# Mutating a helical minibinder against a Flavobacterium DUF4468 protein

The starting design was a 64-residue minibinder that laid two helices against a DUF4468 domain-containing protein from Flavobacterium. The structures described here were computational predictions, and the effects of mutations were judged from those models rather than measured.

Target sequence: MRIVLFCFFFFSLFTFSQEKKVVDLLNKQLMKEIKKFSDEDSLKIIQPFHVDESKKLVLEVEKYNSYSEQWEVIKAEVPLDKISGFIRDINVIFETEYNDVSETITTYNEKRELLTTNTRNTNMFFTQISKENNIKSFRNAVLKAFKRAGFSINSEFWAN

Starting binder sequence: MEEKKEKFEKSIKLSWRVLVYDIDRIIITNGGKIDEEDLEMIEKMVEDFLEKVEKIIKELLEEE

Predicted structure:
């Protein structure tokens, strides 16, 4: 009895540490891109990648939407156990099978005045990682950390 | 050729999903009402998508 409980306790610590490894990999890559490509984008991190108390992956960023000519604050949340895929075509994206990604979009005019706040569910969590080419080592590291954390995800498509 | 074609097909499908994702965002942020300015924005997004599809097809056919 006690040795079985001890093994479960250490297994839980290991999976928790692998969740932190996923977060660290994502933040490192995103911060690297922001620093390296600072002249090419207007992305500002409000809340970096983290796992909340409900075991959801969370990212909150501010960016300029060139189609709408508005500033947007986008908060994306997805339960870790609902992530089914990790794909790339320009943007690095976590997929879910159903619409398990919660996105809250707050828009501001150029004077920084609040215009709208809306929440939707979608099946794509955009990581905002999109600039650096040939990051398959990053892809493989993230897949490995997810697997070690006890999550089964695939990577059906990865451009460059 | 079959492997290359399948890969390009997946790229087109993903690009379509992103387009739908972006259009849905416009609809939701405008409370389900789309004015003429929103339509112009959507039209530009569709044009960008079609240009991407054309580029993908040209790459599959190796220029010609």
């Amino acid at each position: 009895m006690r040795i079985v409980l001890f093994c479960f306790f250490f297994f839980s610590l290991f999976t928790f540490s692998q969740e932190k490894k996923v977060v660290d990999l994502l933040n490192k890559q995103l911060m690297k891109e922001i620093k390296k490509f600072s002249d090419e984008d207007s992305l500002k991190i409000i809340q970096p990648f983290h796992v909340d108390e409900s075991k959801k992956l969370v990212l909150e960023v501010e960016k300029y939407n060139s189609y709408s000519e508005q500033w947007e604050v986008i908060k994306a949340e997805v339960p870790l156990d609902k992530i089914s895929g990790f794909i790339r075509d320009i943007n690095v994206i976590f997929e879910t099978e159903y619409n398990d990604v919660s996105e809250t979009i707050t828009t501001y005019n150029e004077k920084r005045e609040l215009l709208t706040t809306n929440t939707r569910n979608t099946n794509m969590f955009f990581t905002q990682i999109s600039k650096e080419n040939n990051i398959k080592s990053f892809r493989n590291a993230v897949l490995k950390a997810f697997k070690r954390a006890g999550f089964s995800i695939n990577s059906e498509f990865w451009a460059n | 050729m079959e492997e290359k074609k399948e890969k390009f097909e997946k790229s087109i499908k993903l690009s379509w999903r992103v387009l739908v994702y972006d259009i849905d965002r416009i609809i939701i942020t405008n409370g389900g009402k789309i004015d003429e300015e929103d339509l112009e924005m959507i039209e530009k997004m569709v044009e960008d998508f079609l240009e991407k599809v054309e580029k993908i097809i040209k790459e599959l056919l190796e220029e010609e």

Helix 1 of the binder lay across the target's strands. Its Leu14, Val18 and Tyr21 met a largely nonpolar surface that included target Ile87, Met124 and Phe126, while its Arg17, Asp24 and Arg25 formed salt bridges with target Glu95, Arg120 and Glu72, respectively. Helix 2 gathered Met41, Lys44, Met45 and Asp48 around the target's loop residue Tyr67, and its Lys52 paired with target Asp89.

Each variant was made from the best design so far, called the incumbent, and compared with it.

## 1. I28S

Binder Ile28, in helix 1, rested against target Asn118 and Arg120 and made a backbone hydrogen bond to Asn118. In the modelled complex, I28S was an affinity-neutral change, and the starting design remained the incumbent.

Serine kept the contact with Arg120 but lost Asn118, while binder Asp48 gained packing against target Tyr67. The branched, nonpolar side chain of Ile28 apparently contributed little that the interface could not spare.

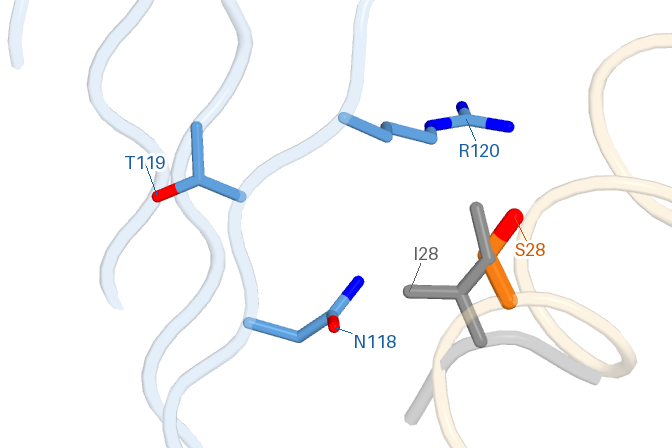
The I28S site beside target Asn118, Thr119 and Arg120, with the old side chain in gray, the new one in orange and target residues in blue. Only one of the repeated predictions is pictured each time, with dashes for its possible hydrogen bonds; the description keeps to bonds found in a majority of the models.

## 2. L14Y

Binder Leu14, in helix 1, lay against target Ile87 and Asp89. With L14Y, the models suggested, the binder might well bind less avidly, and leucine was retained.

The variant could not be placed reliably on the target, so its contacts were unknown. One plausible explanation was that a long, rigid ring with a polar hydroxyl fitted poorly into a space suited to leucine.

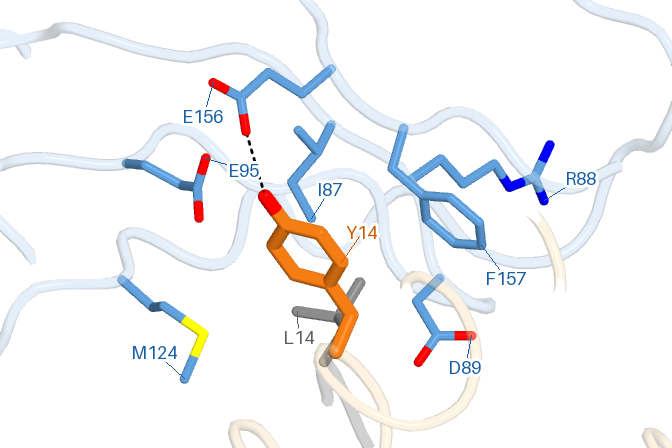
The L14Y site, with surrounding target residues including Ile87, Asp89, Met124 and Phe157.

## 3. L14Q

L14Q replaced the same leucine, beside target Ile87 and Asp89, with a polar residue of similar size. Next to the incumbent, this variant was predicted to bind far worse, and it was discarded.

Again the modelling gave no dependable arrangement of the complex. An amide must give up hydrogen bonds with water when it is buried, and the neighborhood of Ile87 probably offered little in return.

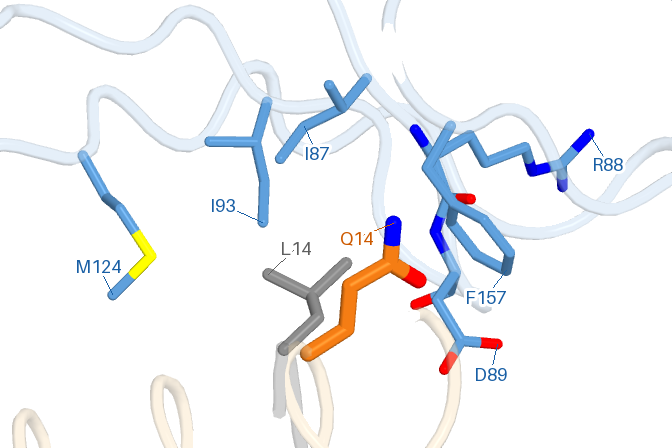
L14Q laid onto the earlier design's pose, near target Ile87, Asp89, Ile93 and Phe157.

## 4. I56R

Binder Ile56, in helix 2, had no consistent contact with the target. The I56R variant was expected to gain affinity, and it became the incumbent.

Arg56 formed a salt bridge with Asp89 in a target loop. Arginine's length and positive charge probably let it reach a carboxylate that isoleucine could not use, adding an interaction without sacrificing one.

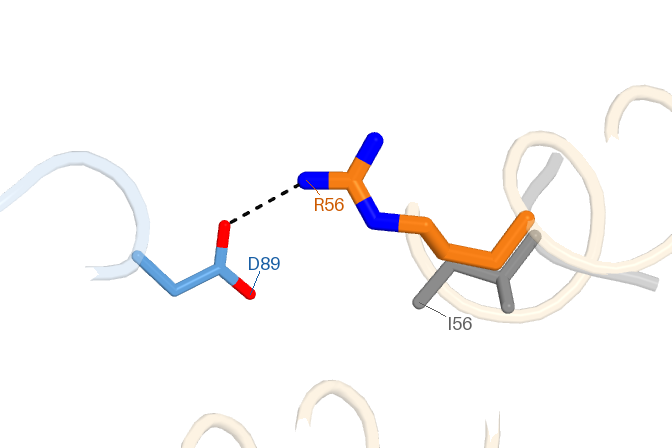
The I56R site and target Asp89.

## 5. R25K

Binder Arg25, in helix 1, formed a salt bridge with target Glu72 and lay against Ile105 and Arg120. In the predictions, the R25K variant engaged the target far more strongly than the incumbent did and replaced it, carrying I56R along.

Lys25 kept all of those interactions and also settled against Glu72. So similar a set of contacts hardly explained so large a gain. The slimmer lysine may have fitted better than a broad guanidinium group, particularly beside the guanidinium of target Arg120.

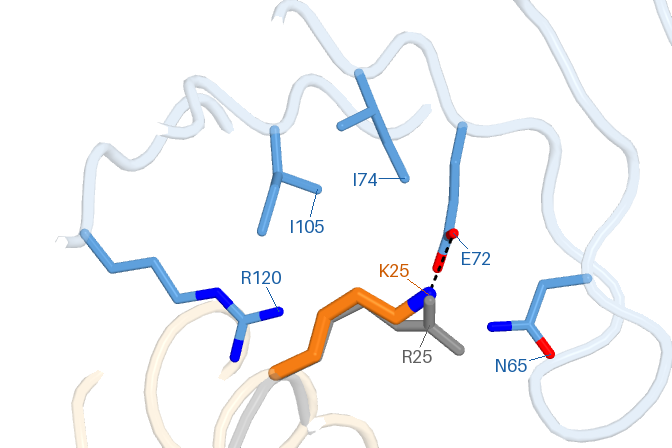
The R25K site among target Asn65, Glu72, Ile74, Ile105 and Arg120.

## 6. K7N

Binder Lys7, early in helix 1, only grazed target Phe157 in the incumbent. K7N seemed to leave the predicted affinity intact and was not adopted.

Asn7 lay more fully against Phe157, but to no evident benefit. This end of the helix appeared to need neither the length nor the charge of lysine.

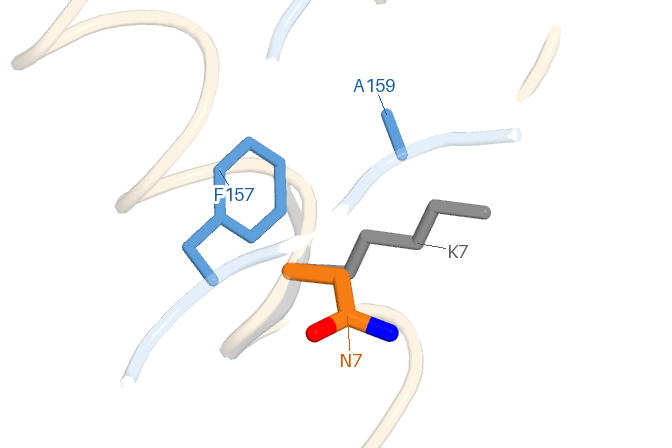
The K7N site beside target Phe157 and Ala159.

## 7. K44R

Binder Lys44, in helix 2, leaned on target Tyr67. For the computed complex, K44R was neutral with respect to affinity, so lysine stayed.

Arg44 preserved the packing and added a hydrogen bond to the backbone of Tyr67. Such a bond may do little more than replace one with water, which would explain why an extra contact brought no advantage.

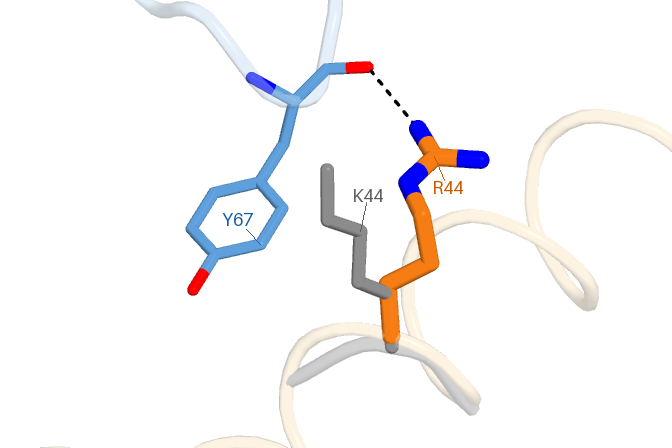
The K44R site and target Tyr67.

## 8. K25F

Binder Lys25 sat against target Glu72, Ile105 and Arg120, forming a salt bridge with Glu72. With K25F, the binder was predicted to bind much less avidly, and the incumbent stood.

No trustworthy pose emerged for the variant. Phenylalanine removed the charge, but it also put a bulky, rigid ring between charged target side chains. A poor fit in that polar setting was a likely cause of the loss.

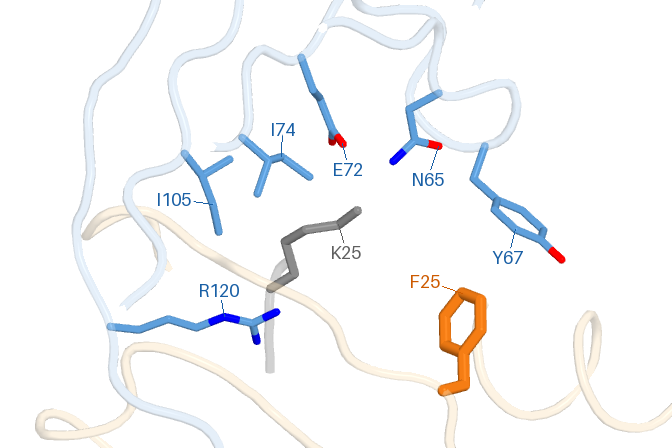
K25F superimposed on the earlier design's pose, near target Tyr67, Glu72, Ile105 and Arg120.

## 9. S15F

Binder Ser15, in helix 1, made only glancing contact with target Asp89. Compared with the incumbent, the S15F variant bound better in the models. It became the new incumbent, retaining R25K and I56R.

Phe15 lay against target Asp89 and Ile90. Nearby, binder Leu14 gained contact with target Phe157 and binder Lys52 with Ile90, while binder Ser11 lost its packing against Phe157. The ring probably helped by covering nonpolar loop surface beyond serine's reach, although the neighboring adjustments may have contributed.

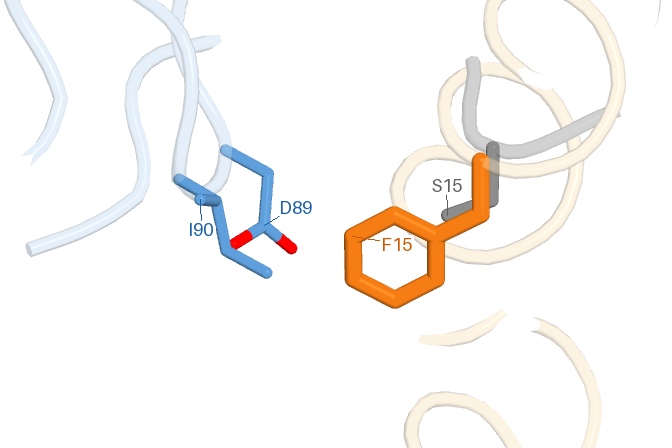
The S15F site beside target Asp89 and Ile90.

## 10. Y21F

Binder Tyr21, in helix 1, spread across target Glu103, Arg120, Thr122, Met124 and Phe126, hydrogen bonding to Glu103 and, through its backbone, to Arg120. The Y21F variant was expected to keep the affinity of the incumbent and was not carried forward.

Removing the hydroxyl ended the interaction with Glu103, but the other contacts survived. The aromatic ring therefore seemed to supply most of this residue's value.

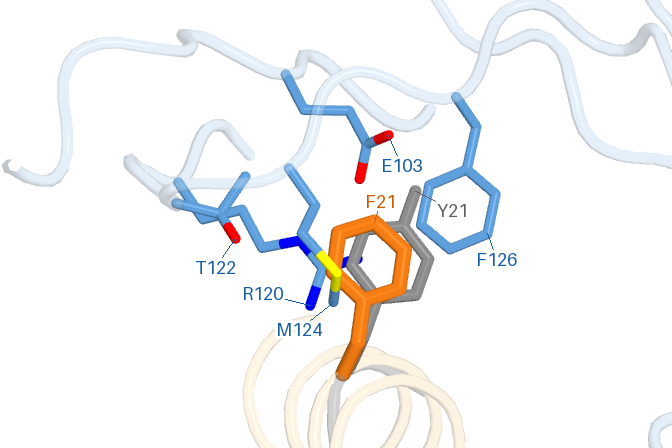
The Y21F site over target Glu103, Arg120, Thr122, Met124 and Phe126.

## 11. L14K

Binder Leu14 now touched target Phe157 as well as Ile87 and Asp89. As modelled, the L14K variant engaged the target far less strongly than the incumbent did, and it was rejected.

Lys14 still reached Ile87 and Phe157, but it lost Asp89 instead of forming a salt bridge with it. Binder Lys10 also lost its hydrogen bond to the backbone of target Glu156. An unpaired charge among nonpolar side chains was the likely liability.

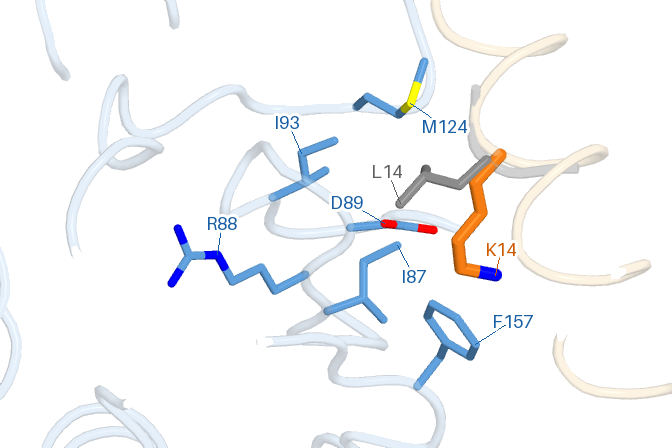
The L14K site, with target residues including Ile87, Asp89, Ile93 and Phe157.

## 12. K44R

K44R was tried again, now in the design carrying Phe15, where binder Lys44 still rested against target Tyr67. The mutation appeared to leave the computed affinity unchanged, and the incumbent was kept.

Arginine once more added a hydrogen bond to the Tyr67 backbone while maintaining the packing. The repeat supported the inference that this bond was worth little.

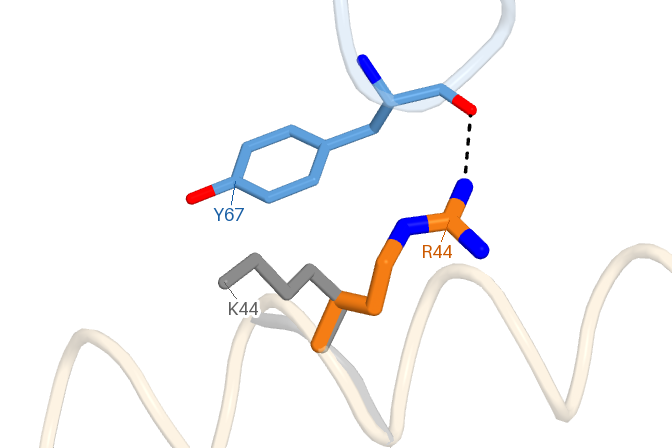
K44R in the Phe15 design, beside target Tyr67.

## 13. K7N

K7N also returned in the new background, where binder Lys7 lay against target Ala159. For the binder in complex with the target, it was predicted to be an affinity-neutral change, and Lys7 remained.

Asn7 contacted Phe157 in place of Ala159. Trading one neighbor for another without consequence suggested that this position was peripheral to the interface.

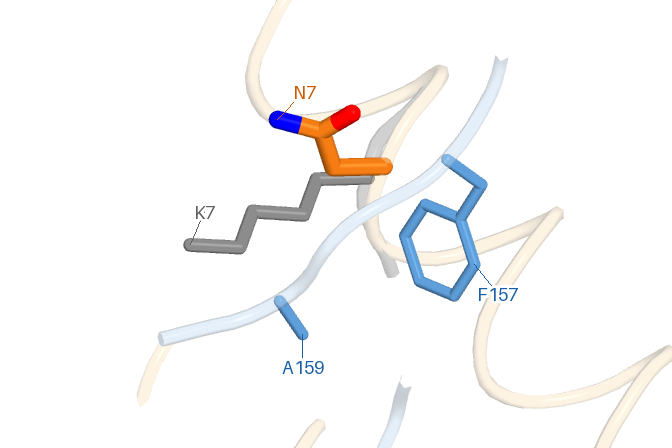
K7N in the Phe15 design, beside target Phe157 and Ala159.

## 14. K10G

Binder Lys10, in helix 1, hydrogen bonded to the backbone of target Glu156 and lay against Phe157. With K10G, the predictions indicated, the binder might well bind just as before. The mutation was not kept.

Glycine lost the hydrogen bond and merely brushed Phe157. Lysine's contacts here were apparently dispensable, perhaps because fixing a long, flexible side chain in place costs about as much as its interactions return.

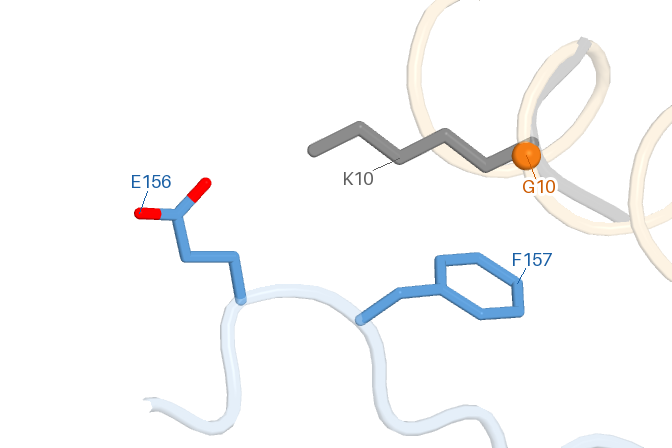
The K10G site near target Glu156 and Phe157.

## 15. L14E

L14E introduced an acidic side chain where binder Leu14 met target Ile87, Asp89 and Phe157. Relative to the incumbent, the variant was computed to bind far worse, and leucine stayed.

Glu14 kept only Ile87 from those contacts and brought its negative charge close to target Glu95. Repulsion may have added to the penalty, but the losses with glutamine and lysine pointed to a broader intolerance of polar groups here.

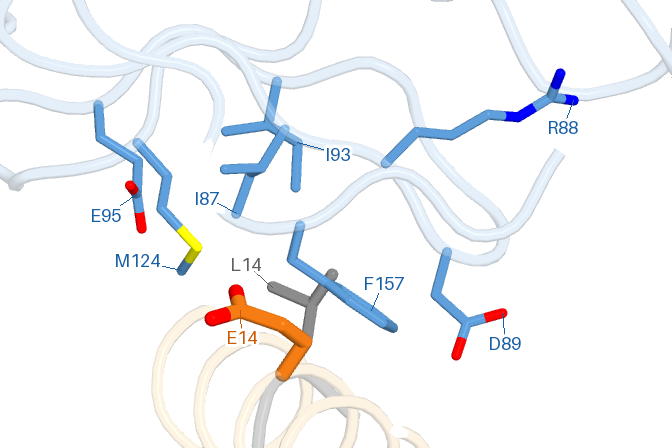
The L14E site, with target residues including Ile87, Asp89, Glu95 and Phe157.

## 16. K44E

K44E reversed the charge of binder Lys44, which lay against target Tyr67. The variant was expected to match the incumbent's affinity and did not displace it.

Glu44 still rested against Tyr67, and binder Thr29 gained a contact with target Thr107. Because lysine, arginine and glutamate served equally well, the contact probably relied on the hydrocarbon stem they share rather than on charge.

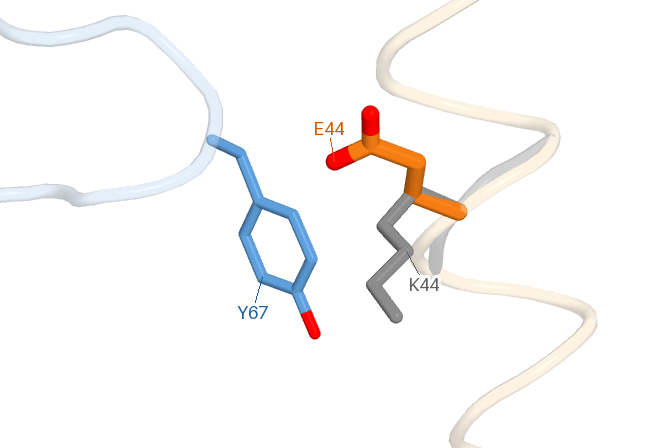
The K44E site and target Tyr67.

## 17. K25E

K25E reversed the charge of binder Lys25, the salt-bridge partner of target Glu72 and a neighbor of Ile105 and Arg120. In the models, the variant engaged the target about as strongly as the incumbent did, and lysine was retained.

Glu25 kept the Ile105 contact but lost the salt bridge and sat near the like charge of Glu72. Meanwhile, binder Tyr21 gained a hydrogen bond to target Arg120, which may have compensated. The salt bridge was evidently not essential. Across the residues tried here, a slim, flexible, polar side chain seemed to matter more than the sign of its charge.

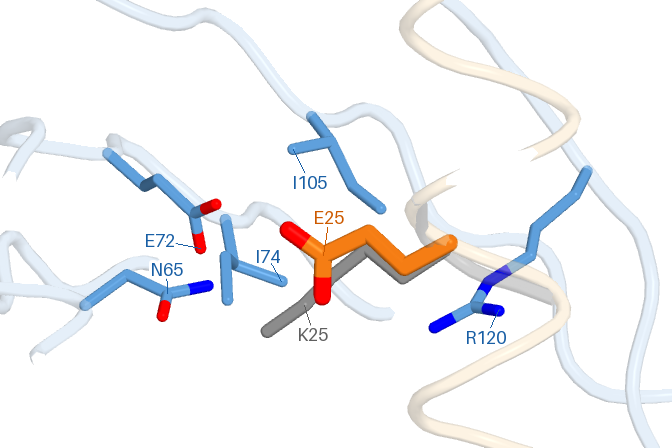
The K25E site among target Asn65, Glu72, Ile74, Ile105 and Arg120.

## 18. V18I

Binder Val18, in helix 1, touched target Phe126. V18I seemed to make no difference to the predicted affinity, so valine stayed.

Ile18 kept Phe126 and also reached target Ile93 and Met124. The site apparently had room for another carbon, though the contacts did not explain why the broader packing brought no gain.

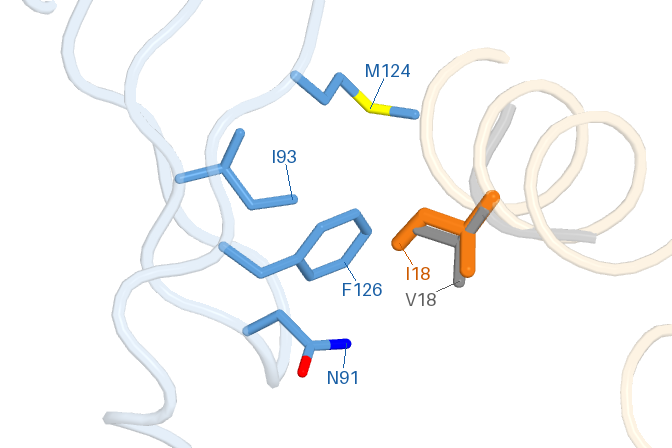
The V18I site near target Asn91, Ile93, Met124 and Phe126.

## 19. L14G

L14G removed the side chain with which binder Leu14 contacted target Ile87, Asp89 and Phe157. In the computed complex, this was a strongly affinity-reducing change, and it was rejected.

The variant's position on the target could not be predicted with confidence. Glycine probably left a nonpolar space unfilled and may also have loosened the helix. Its tolerance at position 10 suggested that the missing packing mattered more.

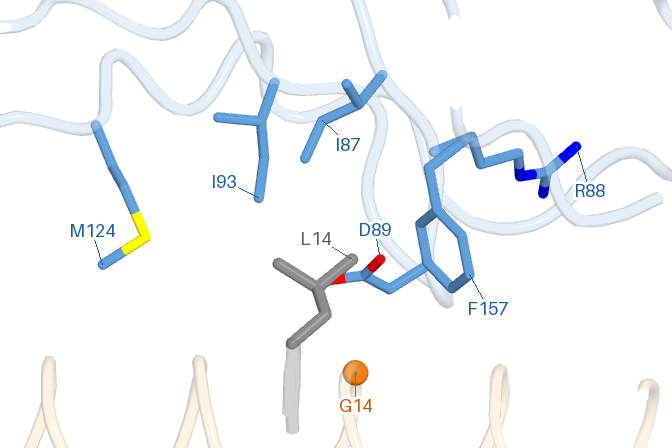
The L14G site, with target residues including Ile87, Asp89, Met124 and Phe157.

## The final design

The best design overall was the one reached in variant 9, S15F+R25K+I56R. It was predicted to bind far better than the starting design, and its interface was modelled with confidence.

Final binder sequence: MEEKKEKFEKSIKLFWRVLVYDIDKIIITNGGKIDEEDLEMIEKMVEDFLEKVEKRIKELLEEE

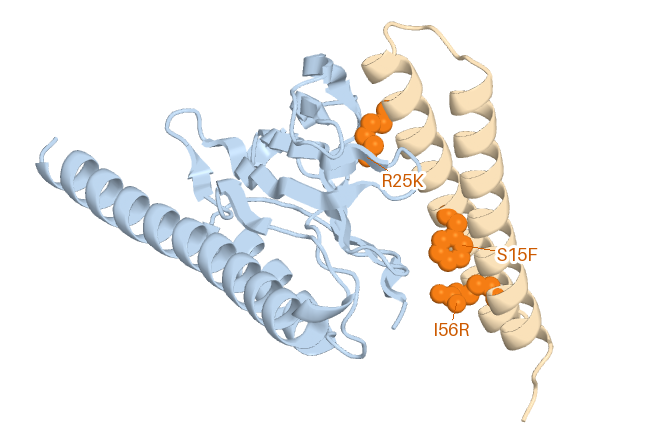
The whole final complex, with the target in pale blue, the binder in pale orange and the side chains that differ from the start as orange spheres.

## What the predictions favored

The predictions favored a nonpolar core on binder helix 1. Position 14, facing target Ile87 and Phe157, was the most demanding of those tested: leucine outperformed tyrosine and far outperformed glutamine, lysine, glutamate and glycine. Phenylalanine at 15 extended the core onto target Ile90. Valine or isoleucine suited position 18, against target Phe126, and either tyrosine or phenylalanine suited 21, over target Met124 and Phe126.

Around this core, the models favored arginine at binder position 56 to pair with target Asp89. Position 25, between target Glu72 and Arg120, preferred a slim polar side chain, with lysine and glutamate about equal. The salt bridges from binder Arg17 and Asp24 to target Glu95 and Arg120 persisted but were never tested by mutation. Binder positions 7, 10, 28 and 44 accepted every substitution tried, with no predicted gain.

The changes to avoid, by these predictions, were polar, charged, oversized or missing side chains at position 14, and the bulk of phenylalanine or arginine at position 25.